The target was a winged helix-turn-helix domain-containing protein, of which the sequence used here may be a single domain.

Target sequence: MDSQSEQILKYLQAGNALTPLEALRKFNCLRLGARIYDLRQQGYVINSLIIKDDISGKRYARYSLVSLN

Its site combined a helix, the preceding loop and neighbouring strands, and the binder was a 92-residue helical minibinder.

Starting binder sequence: MLEEIIKRAKKIIKNLKTAKQDNEKLGDLADVITEILIEKGLEELMDEVEDKIYDIIGDFLDDAEAGKASKKSLKETAEKLLNIVKEIEEAN

The predicted pose of the binder on its target:
Amino acid sequence: MDSQSEQILKYLQAGNALTPLEALRKFNCLRLGARIYDLRQQGYVINSLIIKDDISGKRYARYSLVSLN
Amino acid sequence: MLEEIIKRAKKIIKNLKTAKQDNEKLGDLADVITEILIEKGLEELMDEVEDKIYDIIGDFLDDAEAGKASKKSLKETAEKLLNIVKEIEEAN
Repeated sequence: MDSQSEQILKYLQAGNALTPLEALRKFNCLRLGARIYDLRQQGYVINSLIIKDDISGKRYARYSLVSLN
Repeated sequence: MLEEIIKRAKKIIKNLKTAKQDNEKLGDLADVITEILIEKGLEELMDEVEDKIYDIIGDFLDDAEAGKASKKSLKETAEKLLNIVKEIEEAN
């Protein structure tokens, strides 16, 4: 697991949700979906919701960890 | 296994075309298509492919929120997503 994936995991484990723009700003992560794939391969249960940016109307994923396992 | 992931994506798309609409499946499908891209070693195309996927789904969801969505528009959305899967299959 690389440093970005570890930072993202810790952020999610703290009960936070994460979007691609937040991941870029907070962790310099350019491809959040790929890092989420990596975490899922390691057994983390991460859901995704398609949300809409209120200003641009553009849609994207918002990821969160399912804490029960 | 890449072949199993591709079969999953095609099955989800087929069910969208032939069964009642299930809007929650669109998010699952987006995730599965992204998995195909990564398993093919094409992660560098992630931004472009995600933009296409979410634009396609977003157009449908915008119509659904406005009360304009139909079974035909869901089928058209599913066909566009299938074309993305086929393009990924052919990229190598």

On the target, the loop supplied Arg31, and the helix presented Gly33, Ala34, Arg35, Tyr37 and Arg40. The strands contributed Ser48, Leu49, Ile50, Lys52, Arg59 and Tyr60. The binder met this mixture of nonpolar and basic residues with its second and third helices. Nothing was measured in the laboratory; all structures and effects on binding were computed predictions. Each variant was made from and compared with the current lead, initially the starting design.

The first variant put leucine in place of Glu35, isoleucine in place of Glu39 and tyrosine in place of Glu50, and the predicted effect was strongly negative. On the binder's second helix, Glu35 had rested against target Tyr37 and Glu39 had hydrogen-bonded to it, while Glu50 on the third helix had only grazed the target. The new complex could not be modelled with confidence, leaving the cause unresolved.

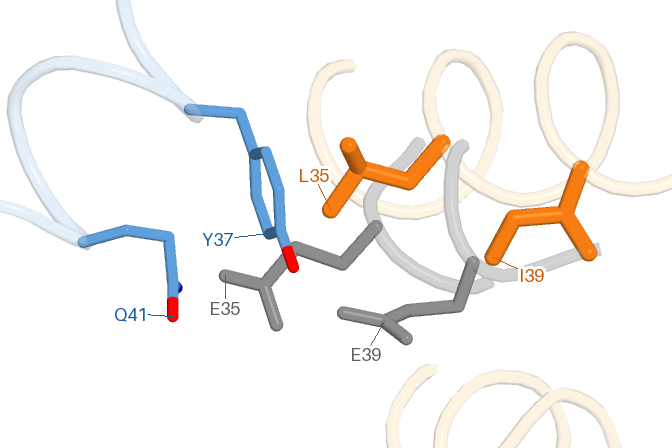
Leucine in place of Glu35 and isoleucine in place of Glu39 near target Tyr37 and Gln41, with old side chains gray, new ones orange and target residues blue. Throughout, dashed lines are the polar contacts of just the one model drawn; only those that persist from model to model count as bonds in the text.

Glutamine in place of Glu43, aspartate in place of Glu44 and leucine in place of Asp62 had a large negative predicted effect. From the third helix, Glu43 had formed a salt bridge with target Arg35, and Asp62 had paired with target Lys52 and Arg59. No reliable binding mode emerged, plausibly because acidic partners for this basic surface had been removed.

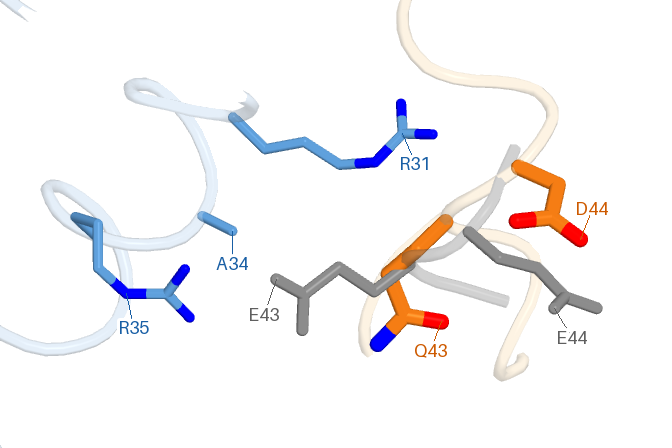
Glutamine in place of Glu43 and aspartate in place of Glu44, with target Arg31, Ala34 and Arg35.

With phenylalanine in place of Met46 and leucine in place of Glu65, the predicted effect was strongly negative. Met46 had lain against target Arg31 and Ala34, and Glu65, farther along the third helix, had paired with target Arg59. The binder's placement became uncertain. Either a rigid ring replacing a flexible chain or the lost charge could have been responsible.

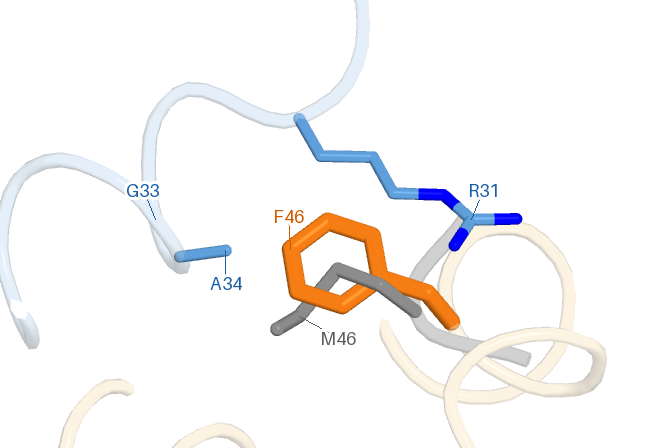
Phenylalanine in place of Met46, with target Arg31, Gly33 and Ala34.

Alanine in place of Gly27 and valine in place of Ile38 gave a positive predicted effect, and this variant became the current lead. Both positions lay on the second helix. Glycine had scarcely reached target Ile50, whereas the alanine methyl group settled against target Ser48, Leu49 and Ile50. Valine kept isoleucine's contacts with target Ala34 and Tyr37. Filling a small gap beside the strand was a plausible explanation, although neither mutation was tested alone.

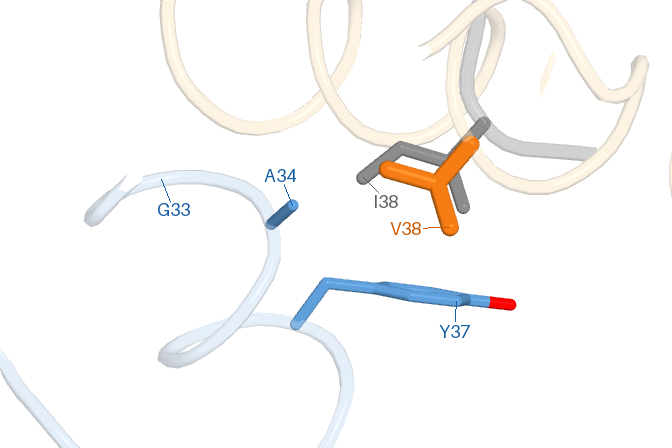
Valine in place of Ile38, with target Gly33, Ala34 and Tyr37.

Histidine in place of Leu26 was combined with leucine in place of Asp62, to strongly negative predicted effect. Position 26 stayed at the fringe of target Ile50. Leu62, however, lost the salt bridges to target Lys52 and Arg59, and binder Glu43 came away from target Ala34. The missing carboxylate seemed the likelier cause, since leucine offered nothing to balance the neighbouring positive charges.

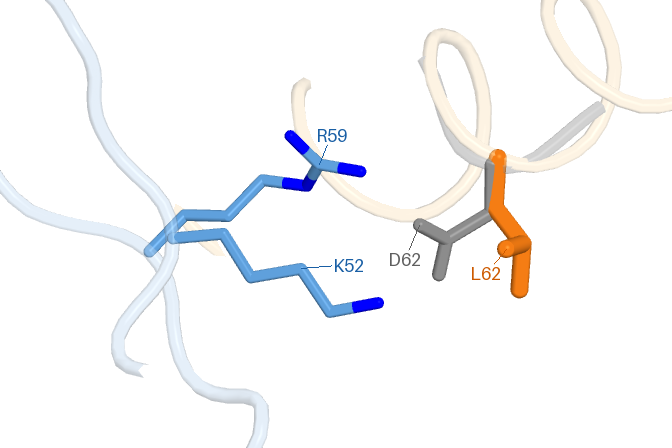
Leucine in place of Asp62, with target Lys52 and Arg59.

The next variant carried aspartate in place of Leu26, glutamate in place of Ala27 and tryptophan in place of Tyr54. Its predicted effect was strongly negative. Ala27 had fitted closely against the target strand, and Tyr54 on the third helix had covered target Ile50, Arg59, Tyr60 and Ala61. Extra charge and bulk around a nonpolar side chain may have been hard to accommodate, but there was no dependable model to show this.

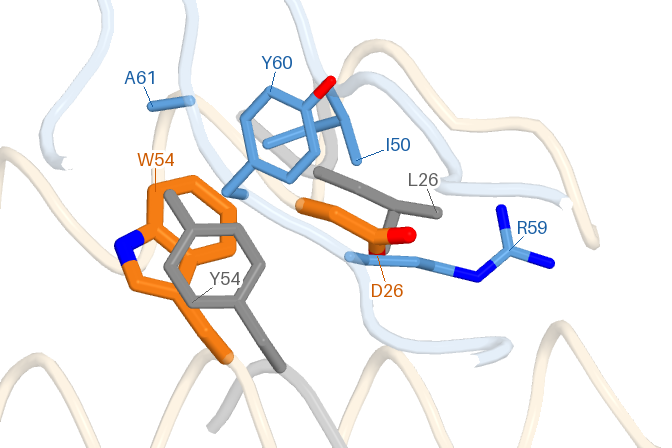
Tryptophan in place of Tyr54 and aspartate in place of Leu26, with target Ile50, Arg59, Tyr60 and Ala61.

For glutamate in place of Asp31 with lysine in place of Asp51, the predicted effect was negative by a wide margin. Asp31 had tied the second helix to the target through a salt bridge with Arg40 and a hydrogen bond to Ser48, while Asp51 had only brushed target Lys58. The variant could not be placed confidently. Lengthening the first acid may have disturbed its fit, and reversing the second charge may have repelled the basic target.

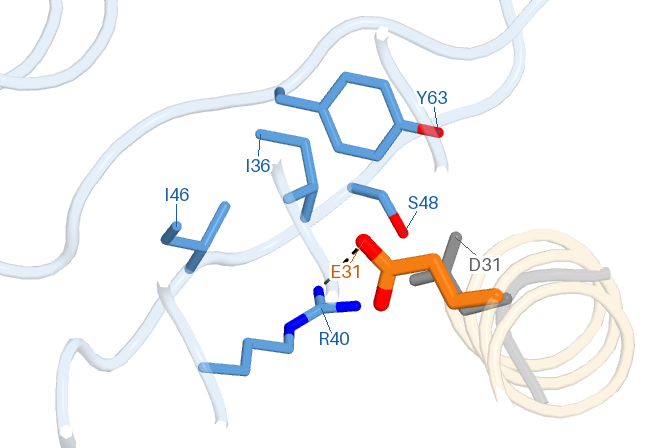
Glutamate in place of Asp31, with target Arg40, Ser48 and Tyr63.

Valine in place of Glu24, tyrosine in place of Leu26 and valine in place of Glu39 had an essentially neutral predicted effect. Positions 24 and 26 remained peripheral, near target Leu49 and Ile50 respectively. Val39 gave up the hydrogen bond to target Tyr37 but still lay against that residue, suggesting that the bond was dispensable in this combination.

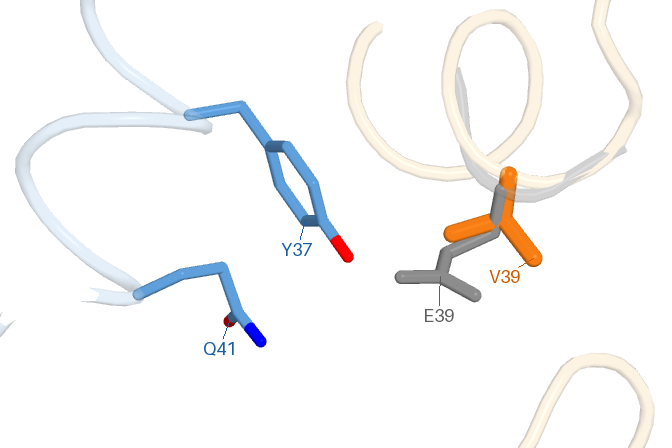
Valine in place of Glu39, with target Tyr37 and Gln41.

When aspartate was put in place of Glu35, glutamine in place of Glu43 and tryptophan in place of Glu44, the predicted effect was about neutral. Asp35 stayed against target Tyr37 without the former salt bridge to target Arg40. Gln43 lost the pairing with target Arg35 but made a backbone hydrogen bond with target Arg31, which Trp44 hardly reached. Binder Glu24 also gained contact with target Leu49. The lost salt bridges thus appeared either minor or compensated.

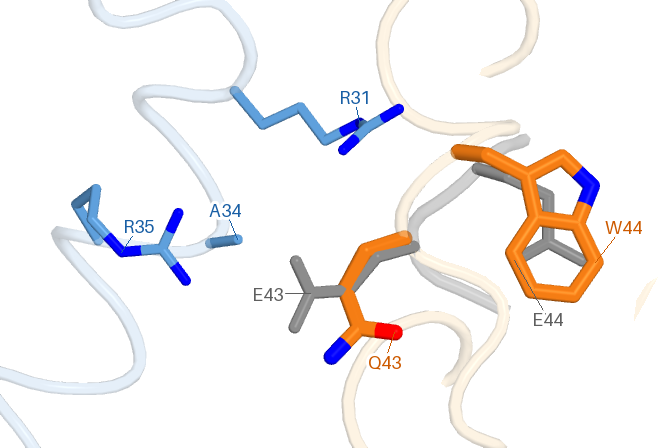
Glutamine in place of Glu43 and tryptophan in place of Glu44, with target Arg31, Ala34 and Arg35.

Leucine in place of Ile5, alanine in place of Glu35 and aspartate in place of Glu44 came next. The predicted effect was positive, and all three entered the current lead. Ala35 kept contact with target Tyr37 while giving up the salt bridge to target Arg40, and Asp44 paired with target Arg31, which glutamate had only skimmed. Leu5 on the first helix remained marginal, and binder Glu43 lost contact with target Ala34. The new ion pair or the smaller residue beside the tyrosine may have helped.

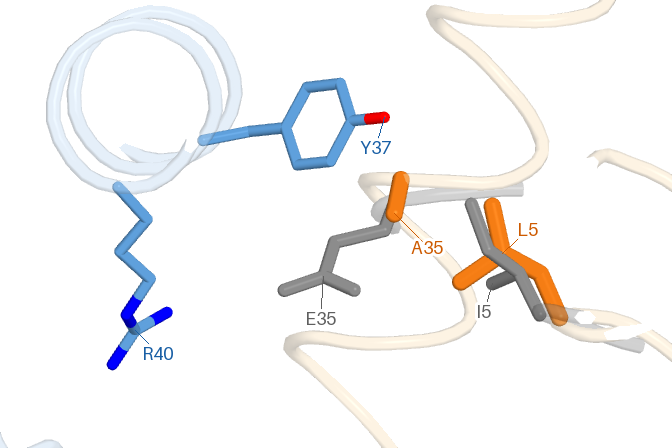
Alanine in place of Glu35 and leucine in place of Ile5, with target Tyr37 and Arg40.

Threonine in place of Ala27 and glutamate in place of Asp31 produced a strongly negative predicted effect. Glu31 preserved the links to target Arg40 and Ser48, but Thr27 retained only target Ile50 among alanine's partners. Binder Asn23 lost its hydrogen bond to the backbone of target Ile50, and binder Met46 left target Gly33. One or both larger side chains may have wedged the second helix away from the site.

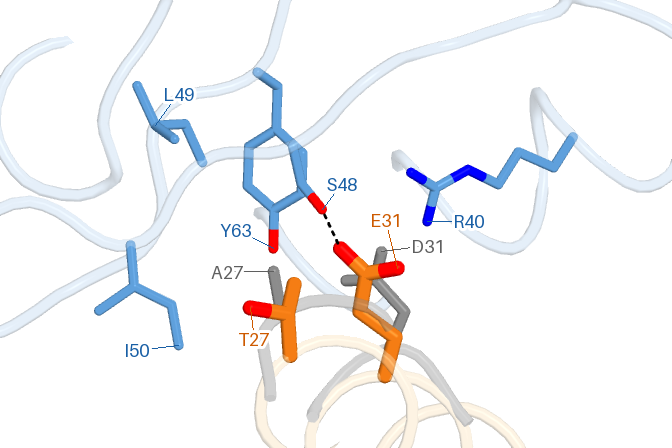
Glutamate in place of Asp31 and threonine in place of Ala27, with target Arg40, Ser48, Leu49 and Ile50.

With methionine in place of Asp31 and glutamine in place of Ile57, the predicted effect was large and negative. Methionine spread across target Gly33, Ile36, Tyr37 and Arg40 but could not reproduce aspartate's salt bridge or hydrogen bond. Gln57 largely withdrew from target Ile50, and binder Glu39 and Met46 lost some packing against the target helix. The added nonpolar contact apparently did not make up for these losses.

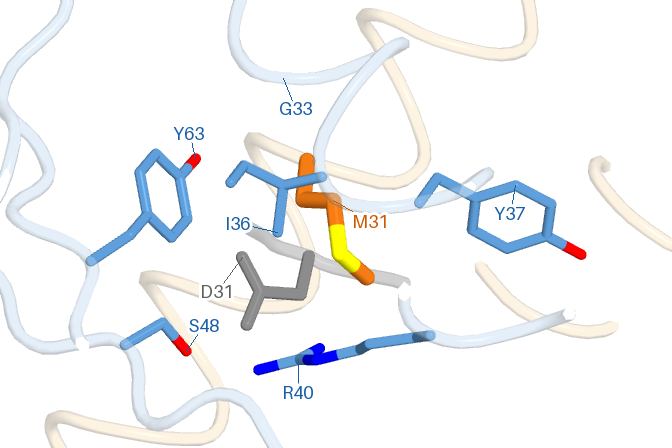
Methionine in place of Asp31, with target Gly33, Ile36, Tyr37, Arg40 and Ser48.

A variant with phenylalanine in place of Leu26, aspartate in place of Glu39 and arginine in place of Met46 had a strongly negative predicted effect. Phe26 stayed peripheral, and the shorter Asp39 no longer held target Tyr37. Arg46 left target Gly33 and Ala34 and brought a positive charge close to target Arg31. Although binder Asp31 gained a hydrogen bond to target Tyr63, binder Thr34 and Val38 lost their hold on the target helix, consistent with repulsion loosening this end of the interface.

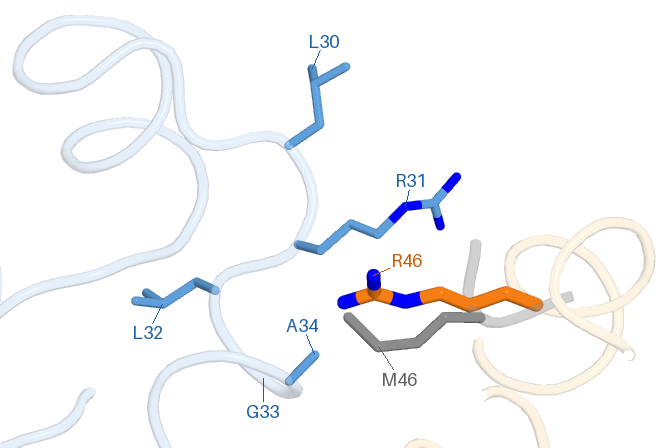
Arginine in place of Met46, with target Arg31, Gly33 and Ala34.

Arginine in place of Leu26, isoleucine in place of Ala35 and arginine in place of Val38 were introduced together, and the predicted effect was sharply negative. Ala35 and Val38 had both met target Tyr37, with Val38 also against target Ala34. No trustworthy arrangement was obtained. The larger residues may have crowded the target helix, and the arginines added positive charge facing an already basic site.

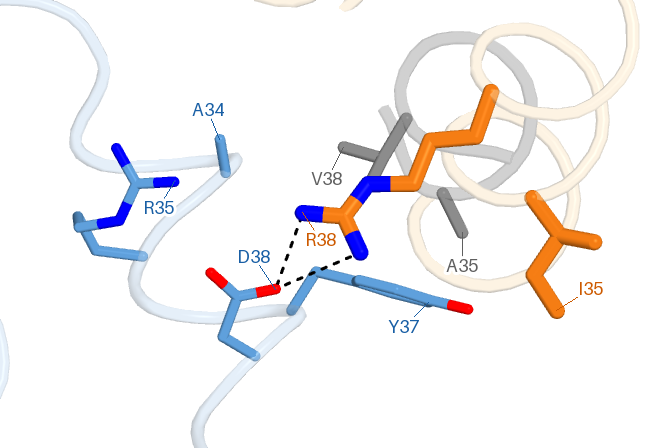
Arginine in place of Val38 and isoleucine in place of Ala35, with target Ala34, Arg35, Tyr37 and Asp38.

Isoleucine in place of Leu5, glycine in place of Ala27 and isoleucine in place of Val38 restored three starting residues, with a negative predicted effect. Gly27 made only glancing contact with the target strand, Ile5 had no persistent contact, and Ile38 kept valine's partners. Binder Thr34 also parted from target Gly33, and binder Met46 from target Arg31. The result agreed with the earlier gain from Ala27 and Val38 without separating their contributions.

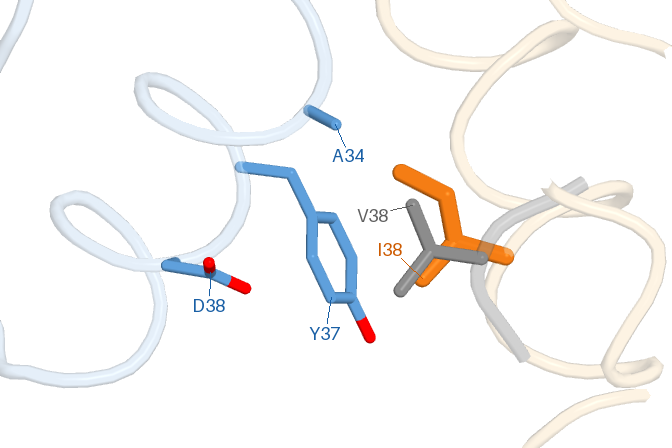
Isoleucine in place of Val38, with target Ala34, Tyr37 and Asp38.

For glycine in place of Ala27 paired with isoleucine in place of Met46, the predicted effect was strongly negative. Glycine again gave up close contact with the target strand. Met46 had spanned target Arg31, Gly33 and Ala34, but the shorter, branched isoleucine reached only the alanine, and binder Glu43 no longer leaned on target Arg31. Looser packing at both ends of the site probably outweighed a new contact between binder Tyr54 and target Ala61.

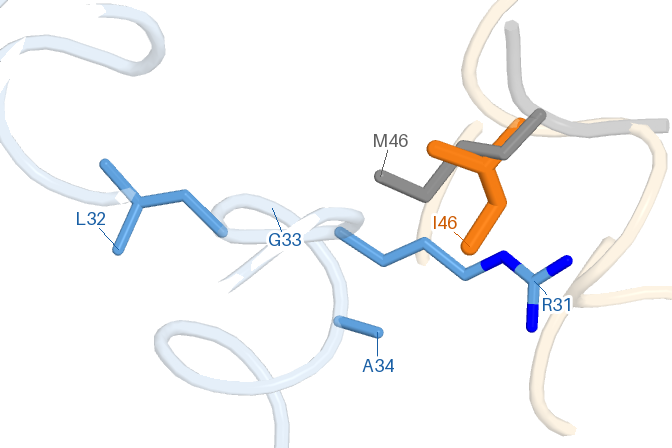
Isoleucine in place of Met46, with target Arg31, Gly33 and Ala34.

Isoleucine in place of Glu39 and tryptophan in place of Glu65 gave a negative predicted effect. Ile39 stayed against target Tyr37 without a hydrogen bond, while Trp65 lost the salt bridge to target Arg59 and found no lasting partner. Binder Tyr54 gained target Ala61, and binder Glu43 lost its packing against target Arg31. Because valine had been tolerated at position 39, the lost salt bridge was a reasonable suspect, though isoleucine itself may have fitted less well.

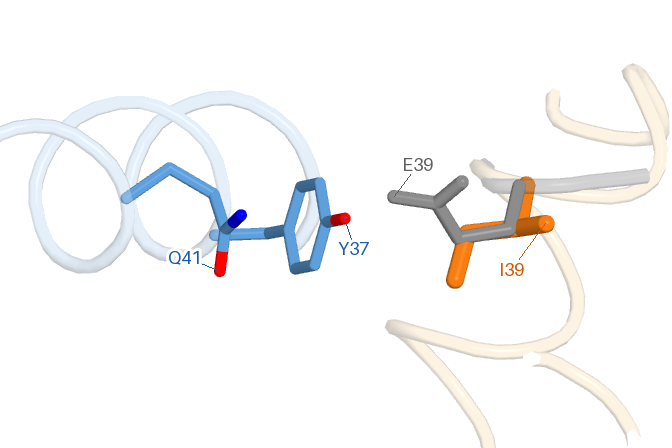
Isoleucine in place of Glu39, with target Tyr37 and Gln41.

With arginine in place of binder Lys52 and valine in place of Ile53, the predicted effect was positive, and the variant became the current lead. Neither of these third-helix positions made sustained contact with the target before or after mutation. The contacts therefore did not explain the gain, although an adjustment within the binder's own fold was possible.

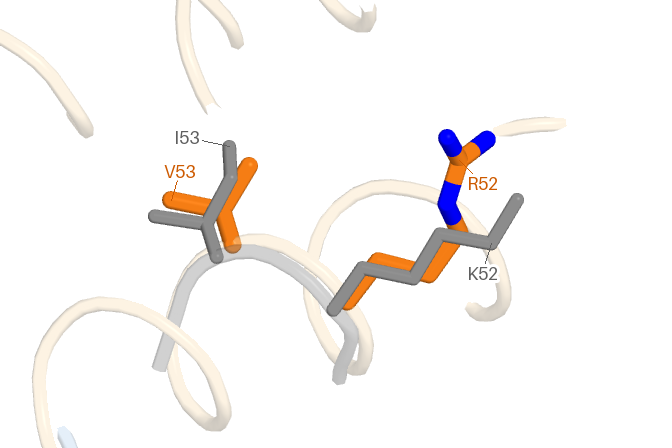
Arginine in place of binder Lys52 and valine in place of Ile53, with no target residue near enough to be drawn.

Isoleucine in place of Glu39 together with tryptophan in place of Gly58 had a strongly negative predicted effect. Ile39 again lost the hydrogen bond to target Tyr37. Where glycine had scarcely met target Arg59, Trp58 lay across target Ile50, Ile51, Lys52 and Arg59, and packing against target Leu49 and Ala61 increased elsewhere. However, binder Leu61 and Glu65 lost their interactions with target Arg59, and Asp62 its salt bridge with target Lys52. The bulky indole seemed to have displaced interactions worth more than those it added.

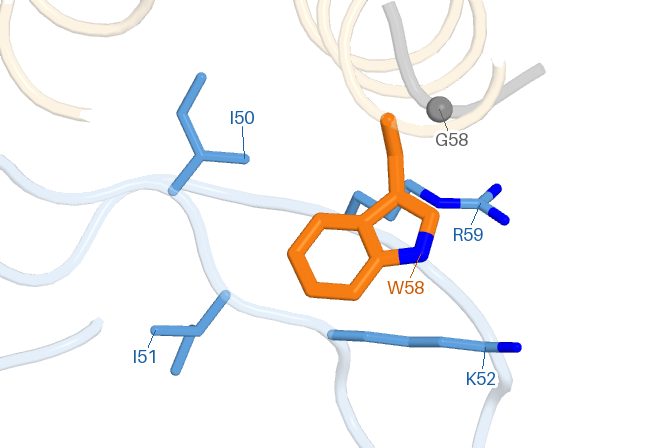
Tryptophan in place of Gly58, with target Ile50, Ile51, Lys52 and Arg59.

The best design overall was the lead carrying Leu5, Ala27, Ala35, Val38, Asp44, Arg52 and Val53. Relative to the start, the combined predicted effect was strongly positive, and the interface was modelled with confidence.

Final binder sequence: MLEELIKRAKKIIKNLKTAKQDNEKLADLADVITAILVEKGLEDLMDEVEDRVYDIIGDFLDDAEAGKASKKSLKETAEKLLNIVKEIEEAN

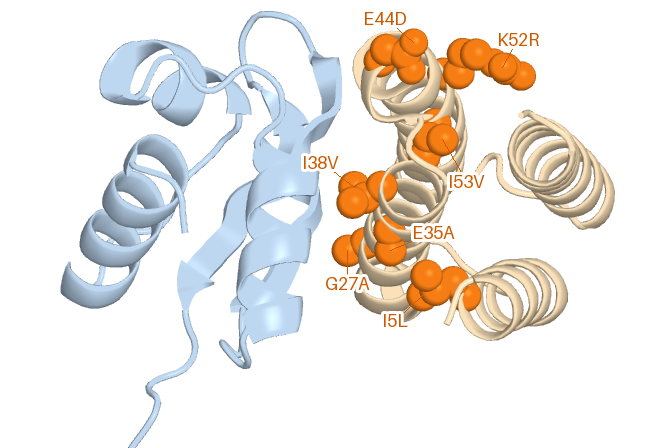
The whole final complex, with the target pale blue, the binder pale orange and side chains that differ from the start shown as orange spheres.

Taken together, the predictions favored a second helix that approached the target closely through small side chains: Ala27 against target Ser48 and Ile50, and Thr34, Ala35 and Val38 along target Gly33, Ala34 and Tyr37. Polar anchors accompanied them, with the short acid Asp31 engaging target Arg40 and Ser48, and Asn23 bonding to the backbone of target Ile50. Binder Glu39 hydrogen-bonded to target Tyr37 and Glu43 paired with target Arg35, although each was replaced in a neutral variant. The salt bridge first made by Asp44 was not among the final contacts.

On the third helix, the predictions favored flexible, nonpolar Met46 over target Arg31, Gly33 and Ala34, aromatic Tyr54 and aliphatic Ile57 around target Ile50, and Leu61 along target Arg59. They also favored the acids Asp62 and Glu65 facing the basic patch of target Lys52 and Arg59. They disfavored variants that removed those acids, placed positive charge near the target's arginines, returned position 27 to glycine, or added bulk at binder positions 27, 31, 38 or 58. Because mutations were always made in groups, each of these preferences remained an inference, but a close fit with intact charge pairing was generally predicted to serve better than extra contact from large side chains.